# Tuning a minibinder against a HEAT repeat protein

The target was a bacterial HEAT repeat domain-containing protein.

Target sequence: MGIREKRRIGKLLESSDIESVIKELYHLPPSRVINPLIGALCSNDEIVRWHAVTALGQIVASLADRDMEGARVVMRRFMWSLNDESGGIGWGAPESMGEIMACHSGLAQEYGHILVAFMREEGFFLELELLQRGLMWGLGRLAQVRPSLLKEKNAVTYLLPYLASSDGGVRGLAAWALGLLHAQEAIPALEQLLSDPGQVRHYLNRTIVDETVGSLAEKALANIKKHHSIKGHD

Starting minibinder: DDDDDDDDNDELEEAVENIFDRIRDFMMRILIALAGLVDLLESNDDDDDDDDLESAKSALSIAMSAQRIAKRLEKEIREEVRQ

The predicted pose of the binder on its target:
């Protein structure tokens, strides 16, 4: 992939209209788009990094519909990048895997257990807090679309300790994910977080929103309580 | 041995890249399968699976160590070839 295409795609990702950008990217072969998008996960521009995650989700899901093995190669590439022995950090890998699985049910069925394994000491535990923040986001994104999949994999059990993380981003995004999973087990810990002023930059609806850990915990509690009230009627 | 070193080096770099693409594919398939087996055995409430679960966890740990070695070797070989 040439430097000119990498620069062009990086520039396109600055757009506030990422959906139009993705429509343009569909006109290119996935083999020419995926590498520049993965490269954009390392951008100094935060919105470019997140727009790359969104684009990867849609482009890889589209690839999976006609070339499932090609999409599997991308998923395995993300897993490979997350091993800390290489000197590479795997920037944006948990977020991208989460987004891809949100966009494609077959990949979610095949790889959902891997995303959960990144939380487990007996699995592929991610030690770096930056990666843990990305993991919490990826799990929350997957929970928005496929909460039953994550519940079946016991994701709630493994998420609970992250509410006590020293990193505010990890605590707040874990709260967000647990709220989406309607995790009654999280209620006592979420209540302890209500006054937590930790700052969280939360990529939501294609934009970055400034939140506090406390505000995310409050929203999570509301989701949990509302769900269990409604579920009682059904 | 003269001015053709760059062309030979490009072919060697590509061959190394292809070999490690194959190694990565094979090892990741094993890791994915082992993680899936651990997940399945842990979700089973039957206590008779404890020996199988510990064996699967041990196999997963060994495969993860092998992956780390392969990544280190790849980095060293790529650096050697680029010199």
């Amino acid at each position: 992939m040439g430097i000119r295409e990498k620069r062009r795609i990086g520039k396109l990702l600055e757009s506030s209209d990422i959906e139009s950008v993705i429509k343009e990217l569909y006109h290119l072969p996935p083999s020419r788009v995926i590498n520049p998008l993965i490269g954009a996960l390392c951008s100094n521009d935060e919105i470019v990094r997140w727009h790359a995650v969104t684009a990867l989700g849609q482009i890889v899901a589209s690839l999976a519909d006609r070339d499932m093995e090609g999409a599997r190669v991308v998923m395995r590439r993300f897993m490979w990048s997350l091993n800390d022995e290489s000197g590479g950090i795997g920037w944006g890998a948990p977020e991208s895997m989460g987004e891809i699985m949100a966009c494609h049910s077959g990949l979610a069925q095949e790889y959902g257990h891997i995303l959960v394994a990144f939380m487990r000491e007996e699995g592929f535990f991610l030690e770096l807090e930056l990666l843990q923040r990305g993991l919490m986001w990826g799990l929350g994104r997957l929970a928005q679309v496929r909460p039953s999949l994550l519940k079946e994999k016991n994701a709630v059990t493994y998420l609970l300790p992250y509410l006590a993380s020293s990193d505010g981003g990890v605590r707040g995004l874990a709260a967000w994910a647990l709220g989406l999973l309607h995790a009654q087990e999280a209620i006592p810990a979420l209540e302890q977080l209500l006054s937590d002023p930790g700052q969280v930059r939360h990529y939501l609806n294609r934009t970055i929103v400034d939140e506090t850990v406390g505000s995310l915990a409050e929203k999570a509690l509301a989701n949990i309580k509302k769900h269990h009230s409604i579920k009682g009627h059904d | 041995d003269d001015d053709d070193d760059d062309d030979d080096n490009d072919e060697l770099e590509e061959a190394v890249e292809n070999i490690f693409d194959r190694i990565r594919d094979f090892m990741m398939r094993i890791l994915i399968a082992l993680a899936g087996l651990v997940d399945l055995l842990e979700s089973n409430d039957d206590d008779d699976d404890d020996d199988d679960l510990e064996s699967a966890k041990s196999a997963l740990s060994i495969a993860m160590s092998a992956q780390r070695i392969a990544k280190r070797l790849e980095k060293e070989i790529r650096e050697e070839v680029r010199q």

Every structure and every verdict on binding here came from prediction, and none from measurement.

## Along the binder's two helices

The first design made the mutation Arg29→Glu in binder helix 1. The model could not place the starting binder reliably, so Arg29 had no known partner. Predicted binding stayed about level, and the starting binder remained the parent sequence. Glu29 formed a salt bridge with the target's Arg76, but that pairing was apparently not enough.

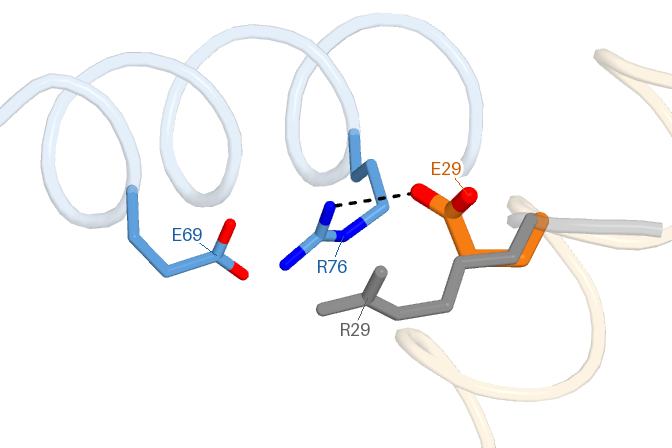
Arg29→Glu beside the target's Glu69 and Arg76, with the old side chain in gray, the new one in orange and target residues in blue. Only one of the repeated predictions is pictured each time, with dashes for its possible hydrogen bonds; a bond that most other predictions lack is treated as absent in the text.

Next came Ile32→Arg and Glu42→Lys, both in helix 1 and likewise without established contacts. The pair was less likely to bind, by the model, and was dropped. The pose remained uncertain, leaving no contacts to explain why.

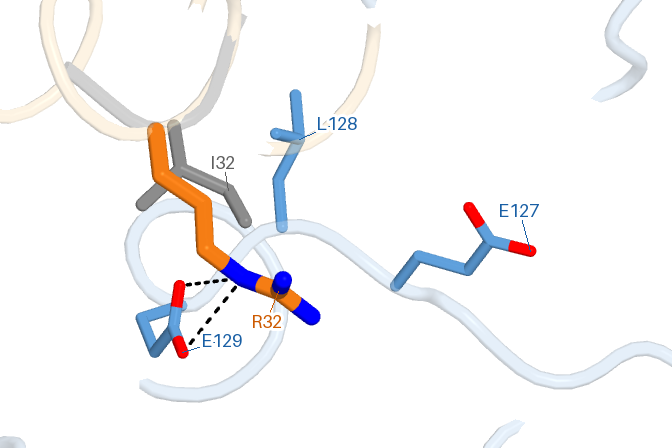
Ile32→Arg near the target's Glu127, Leu128 and Glu129, with the old binder overlaid on the new pose.

Another design combined Glu42→Asn with Glu74→Arg in helix 2, again with no known partners to give up. The modelled interface deteriorated. Both mutations removed negative charge, but with the binder still unsettled, any link to the result was a guess.

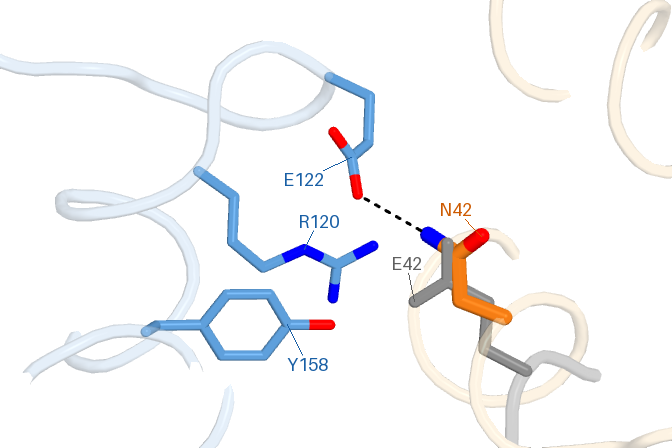
Glu42→Asn with the target's Arg120, Glu122 and Tyr158.

Gln67→Asp, Lys71→Val and Arg72→Lys then altered a stretch of helix 2 whose contacts were still undefined. Predicted binding fell, and the parent sequence stayed. No dependable pose emerged to show which mutation mattered.

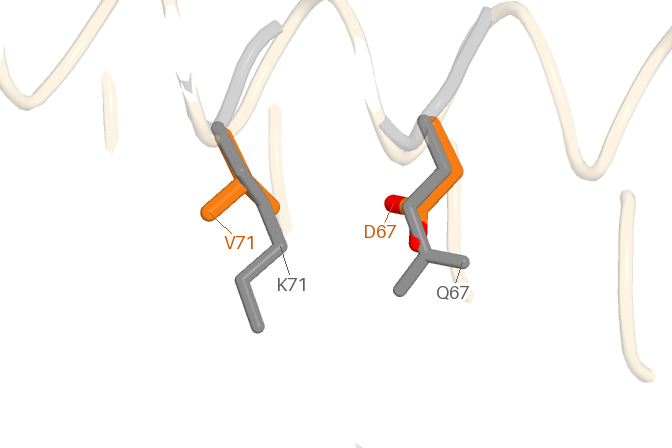
Lys71→Val and Gln67→Asp, with the old binder overlaid on the new pose and no target residue near enough to draw.

Asp10→Glu and Gly36→Asp followed, at two helix 1 positions with no assigned partners. The modelled interface improved, and this design became the parent sequence. The binder now had a defined pose, in which Asp36 hydrogen-bonded to the target's His113 while Glu10 made no lasting contact. That bond may have helped, as may replacing a flexible glycine within a helix, though neither mutation was tested alone.

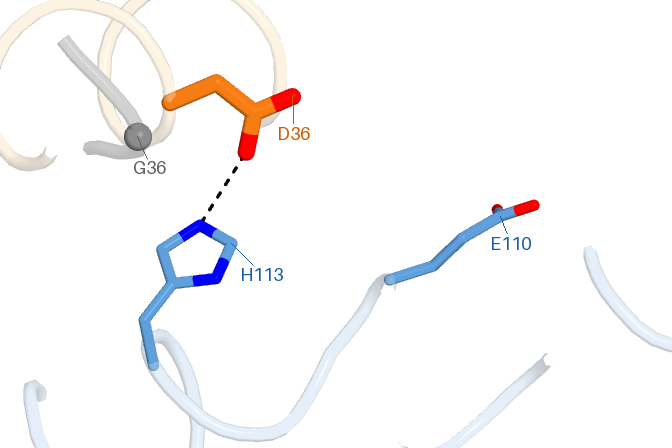
Gly36→Asp beside the target's Glu110 and His113.

## Around the target's Phe124

Glu42→Pro was paired with Met64→Ile in helix 2. Glu42 had formed a salt bridge with the target's Arg120, while Met64 had rested against the target's Phe124 and made a backbone hydrogen bond to its Asn83. By the model, binding became less likely, and both mutations were discarded. The binder no longer docked reliably. Proline cannot keep the salt bridge and tends to break helices, and isoleucine's branch near the backbone may have fitted poorly, so either could have been responsible.

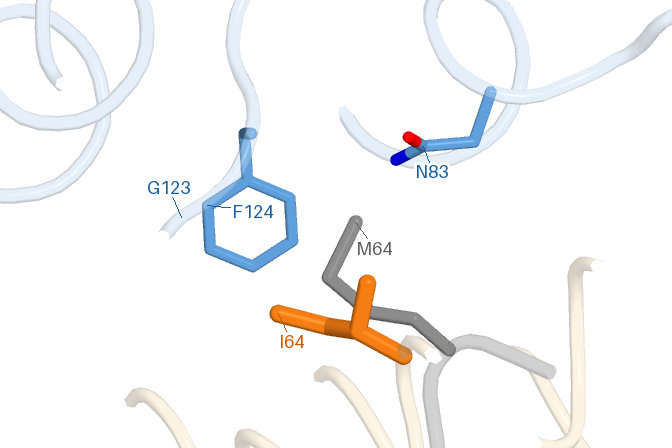
Met64→Ile with the target's Asn83, Gly123 and Phe124.

Ala35→Tyr enlarged a helix 1 side chain that touched the target's Ile114 and Phe124. This improved the modelled interface and was carried forward. Tyr35 kept both contacts and also reached the target's Met79 and Ala117, while the binder's Met64 picked up the target's Gly123. The ring probably covered more of this hydrophobic patch than alanine's methyl group could.

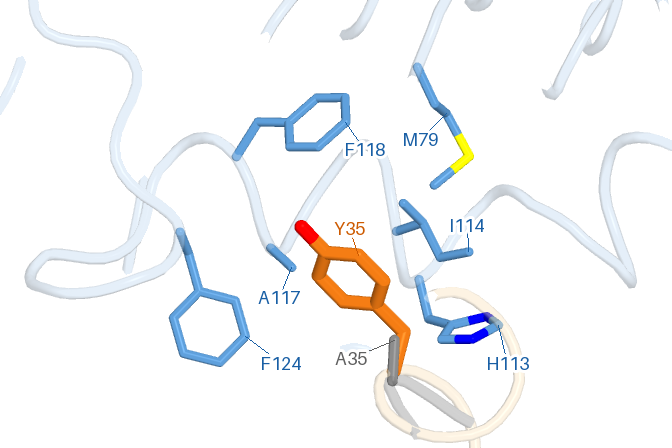
Ala35→Tyr among the target's Met79, His113, Ile114, Ala117, Phe118 and Phe124.

The next design combined Tyr35→Leu, Lys57→Arg and Met64→Leu. Tyr35 had covered the hydrophobic patch, Lys57 in helix 2 had sat near the target's like-charged Arg120, and Met64 had touched the target's Asn83, Gly123 and Phe124. The model judged this design more likely to bind, making it the parent sequence.

Leu35 touched just Ile114 and Phe124. Arg57, still near Arg120, now leaned against the target's Glu122, and Leu64 retained the Asn83 bond and the Phe124 contact. The binder's Leu31 also reached Phe124, as its Leu60 shifted from there to Gly123. A better fit of leucines around that ring was one plausible reason, but the gain could not be assigned to any one mutation.

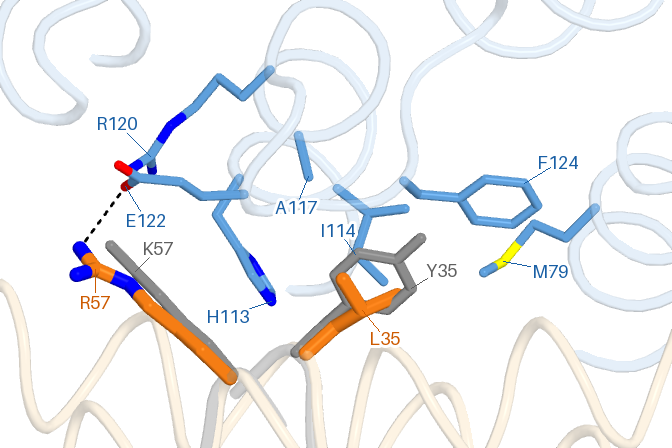
Tyr35→Leu and Lys57→Arg with the target's Met79, His113, Ile114, Ala117, Arg120, Glu122 and Phe124.

Leu35→Glu put a charge where leucine had met the target's Ile114 and Phe124. The modelled interface deteriorated sharply, so leucine stayed. Glu35 still touched both residues and even added the target's Ala117 and a salt bridge to its Arg120. Stripping water from a carboxylate in such greasy surroundings probably cost more than the bridge returned. Alanine, tyrosine and leucine had all avoided that cost.

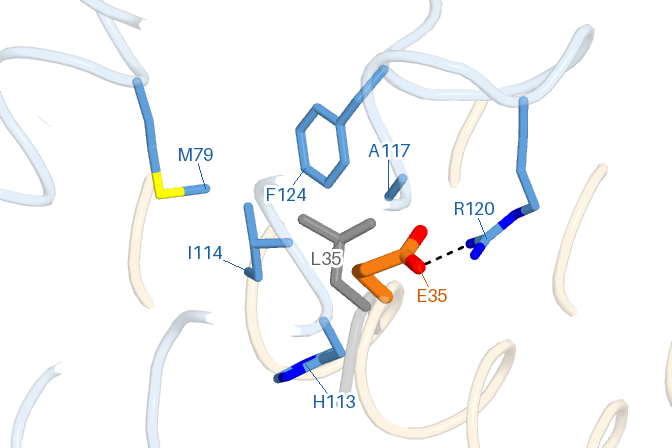
Leu35→Glu among the target's Met79, His113, Ile114, Ala117, Arg120 and Phe124.

## Beside the target's Trp80

Met27→Tyr replaced a helix 1 residue that lay against the target's Trp80. The design was far less likely to bind, by the model, and was set aside. Tyr27 still touched Trp80, but the binder's Arg24 now sat against the target's like-charged Arg77. Farther along, the binder's Leu35 lost the target's Ile114, and its Asp39 stopped pressing against the target's His113 and Lys153. The stiff ring may have nudged the helix out of a position that flexible methionine allowed.

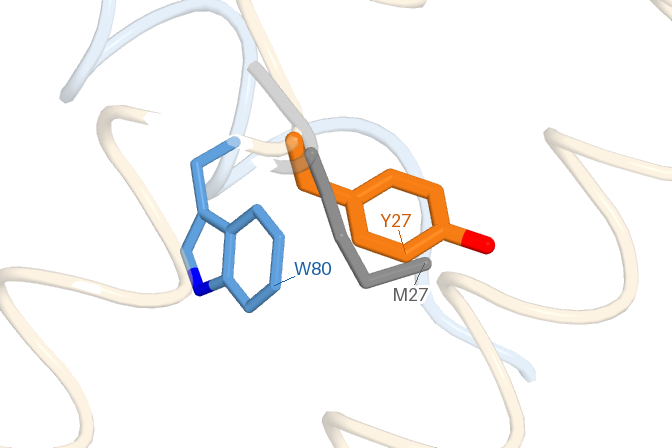
Met27→Tyr next to the target's Trp80.

Leu64→Asn and Lys71→Arg came together in helix 2. Leu64 had contacted the target's Phe124 and Asn83. Lys71 had hydrogen-bonded to the backbone of the target's Trp80 and Asn83 and formed a salt bridge with its Asp84. Predicted binding dropped steeply, and neither mutation was kept.

Arg71 preserved the salt bridge but lost the backbone bonds. Asn64 stayed beside Phe124 and bonded to the backbone of the target's Gly123 instead of to Asn83. Arginine's broad tip may have suited the site less than lysine's compact amine, or the polar asparagine may have been a poor neighbor for Phe124.

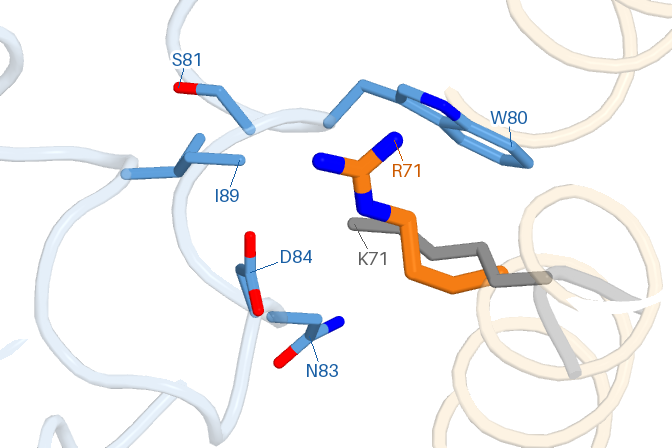
Lys71→Arg with the target's Trp80, Ser81, Asn83, Asp84 and Ile89.

## The charged positions

Arg24→Lys and Asp39→Leu both fell in helix 1. Arg24 had rested on the target's Trp80, while Asp39 had touched the target's His113 and formed a salt bridge with its Lys153. The modelled interface held about steady, and the parent sequence was retained. Lys24 still met Trp80, whereas Leu39 only grazed the target's His113 and Arg120. The Lys153 bridge seemed dispensable, unless other shifts made up for it.

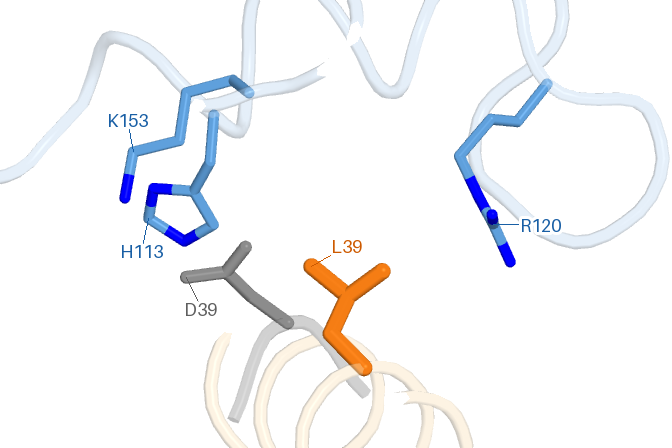
Asp39→Leu near the target's His113, Arg120 and Lys153.

Arg29→Lys changed a residue that now bridged to the target's Glu69 while sitting near its like-charged Arg76. The model saw little difference, so arginine stayed. Lys29 remained near Arg76 but lost the bridge, and the binder's Asp25 lost its own bridge to Arg76. These pairs probably contributed little, in keeping with the earlier neutral result for glutamate here.

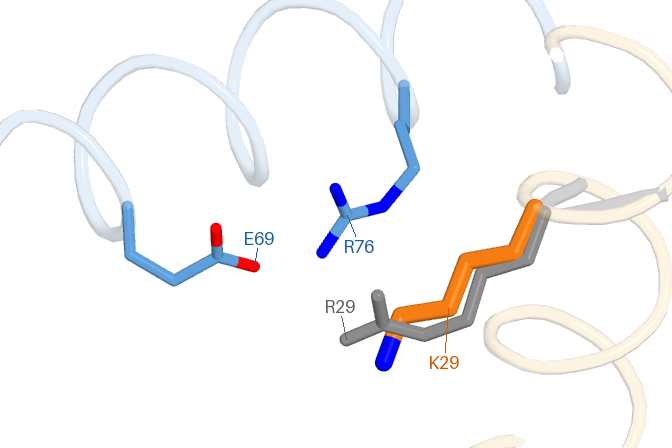
Arg29→Lys beside the target's Glu69 and Arg76.

Arg78→His swapped a helix 2 residue that had no persistent contact with the target. Predicted binding was essentially unchanged, and the mutation was not adopted. His78 found no partner either, which likely explained the indifference.

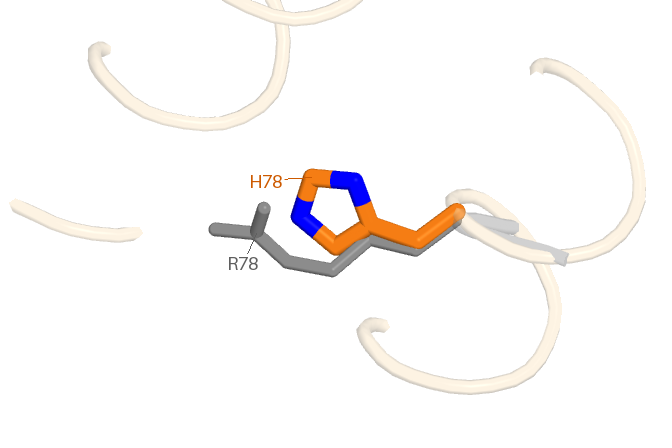
Arg78→His, with no target residue within drawing range.

Arg72→Lys, this time alone, shortened a helix 2 side chain that had formed a salt bridge with the target's Glu85. The design was about as likely to bind, by the model, and the parent sequence stood. Lys72 made no stable contact, suggesting that this bridge also added little.

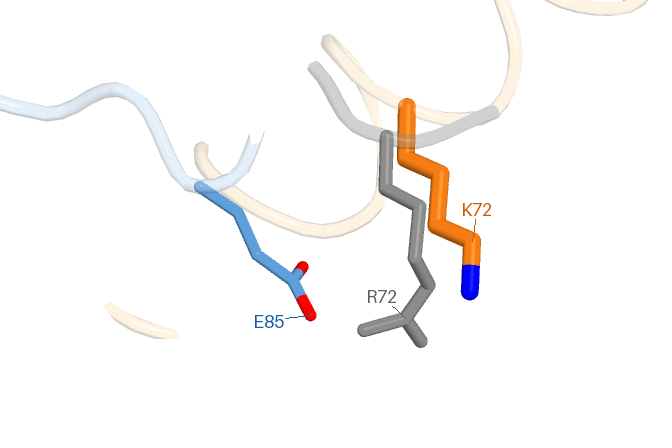
Arg72→Lys near the target's Glu85.

## The whole interface

The best design carried Asp10→Glu, Ala35→Leu, Gly36→Asp, Lys57→Arg and Met64→Leu. It had a confidently modelled interface and was predicted to be far more likely to bind than the starting binder.

Final minibinder: DDDDDDDDNEELEEAVENIFDRIRDFMMRILIALLDLVDLLESNDDDDDDDDLESARSALSIALSAQRIAKRLEKEIREEVRQ

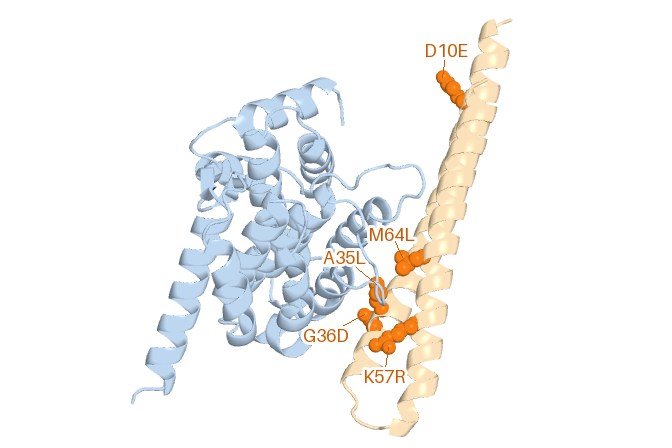
The final complex, with the target in pale blue, the binder in pale orange and side chains that differ from the start as orange spheres.

The predictions favored a hydrophobic center. The binder's Leu31, Leu35 and Leu64 gathered around the target's Phe124, while its Met27, Met28 and Ile32 together covered the target's Met79, Trp80 and Ile114. Position 35 did best with a sizeable uncharged side chain, and position 27 with methionine rather than tyrosine.

Around that center, the favored design placed Asp36 at the target's His113 and Glu42 at its Arg120, with Gln67, Arg68 and Lys71 hydrogen-bonding to the target's Asn83. Most of these were never changed alone, so their individual worth remained uncertain. The salt bridges from binder positions 29, 39 and 72 looked optional.

The model argued most strongly against glutamate at binder position 35, tyrosine at 27, and asparagine at 64 combined with arginine at 71. Proline at 42 with isoleucine at 64 also fared poorly. On this target, the predictions favored preserving the hydrophobic fit over gaining another salt bridge.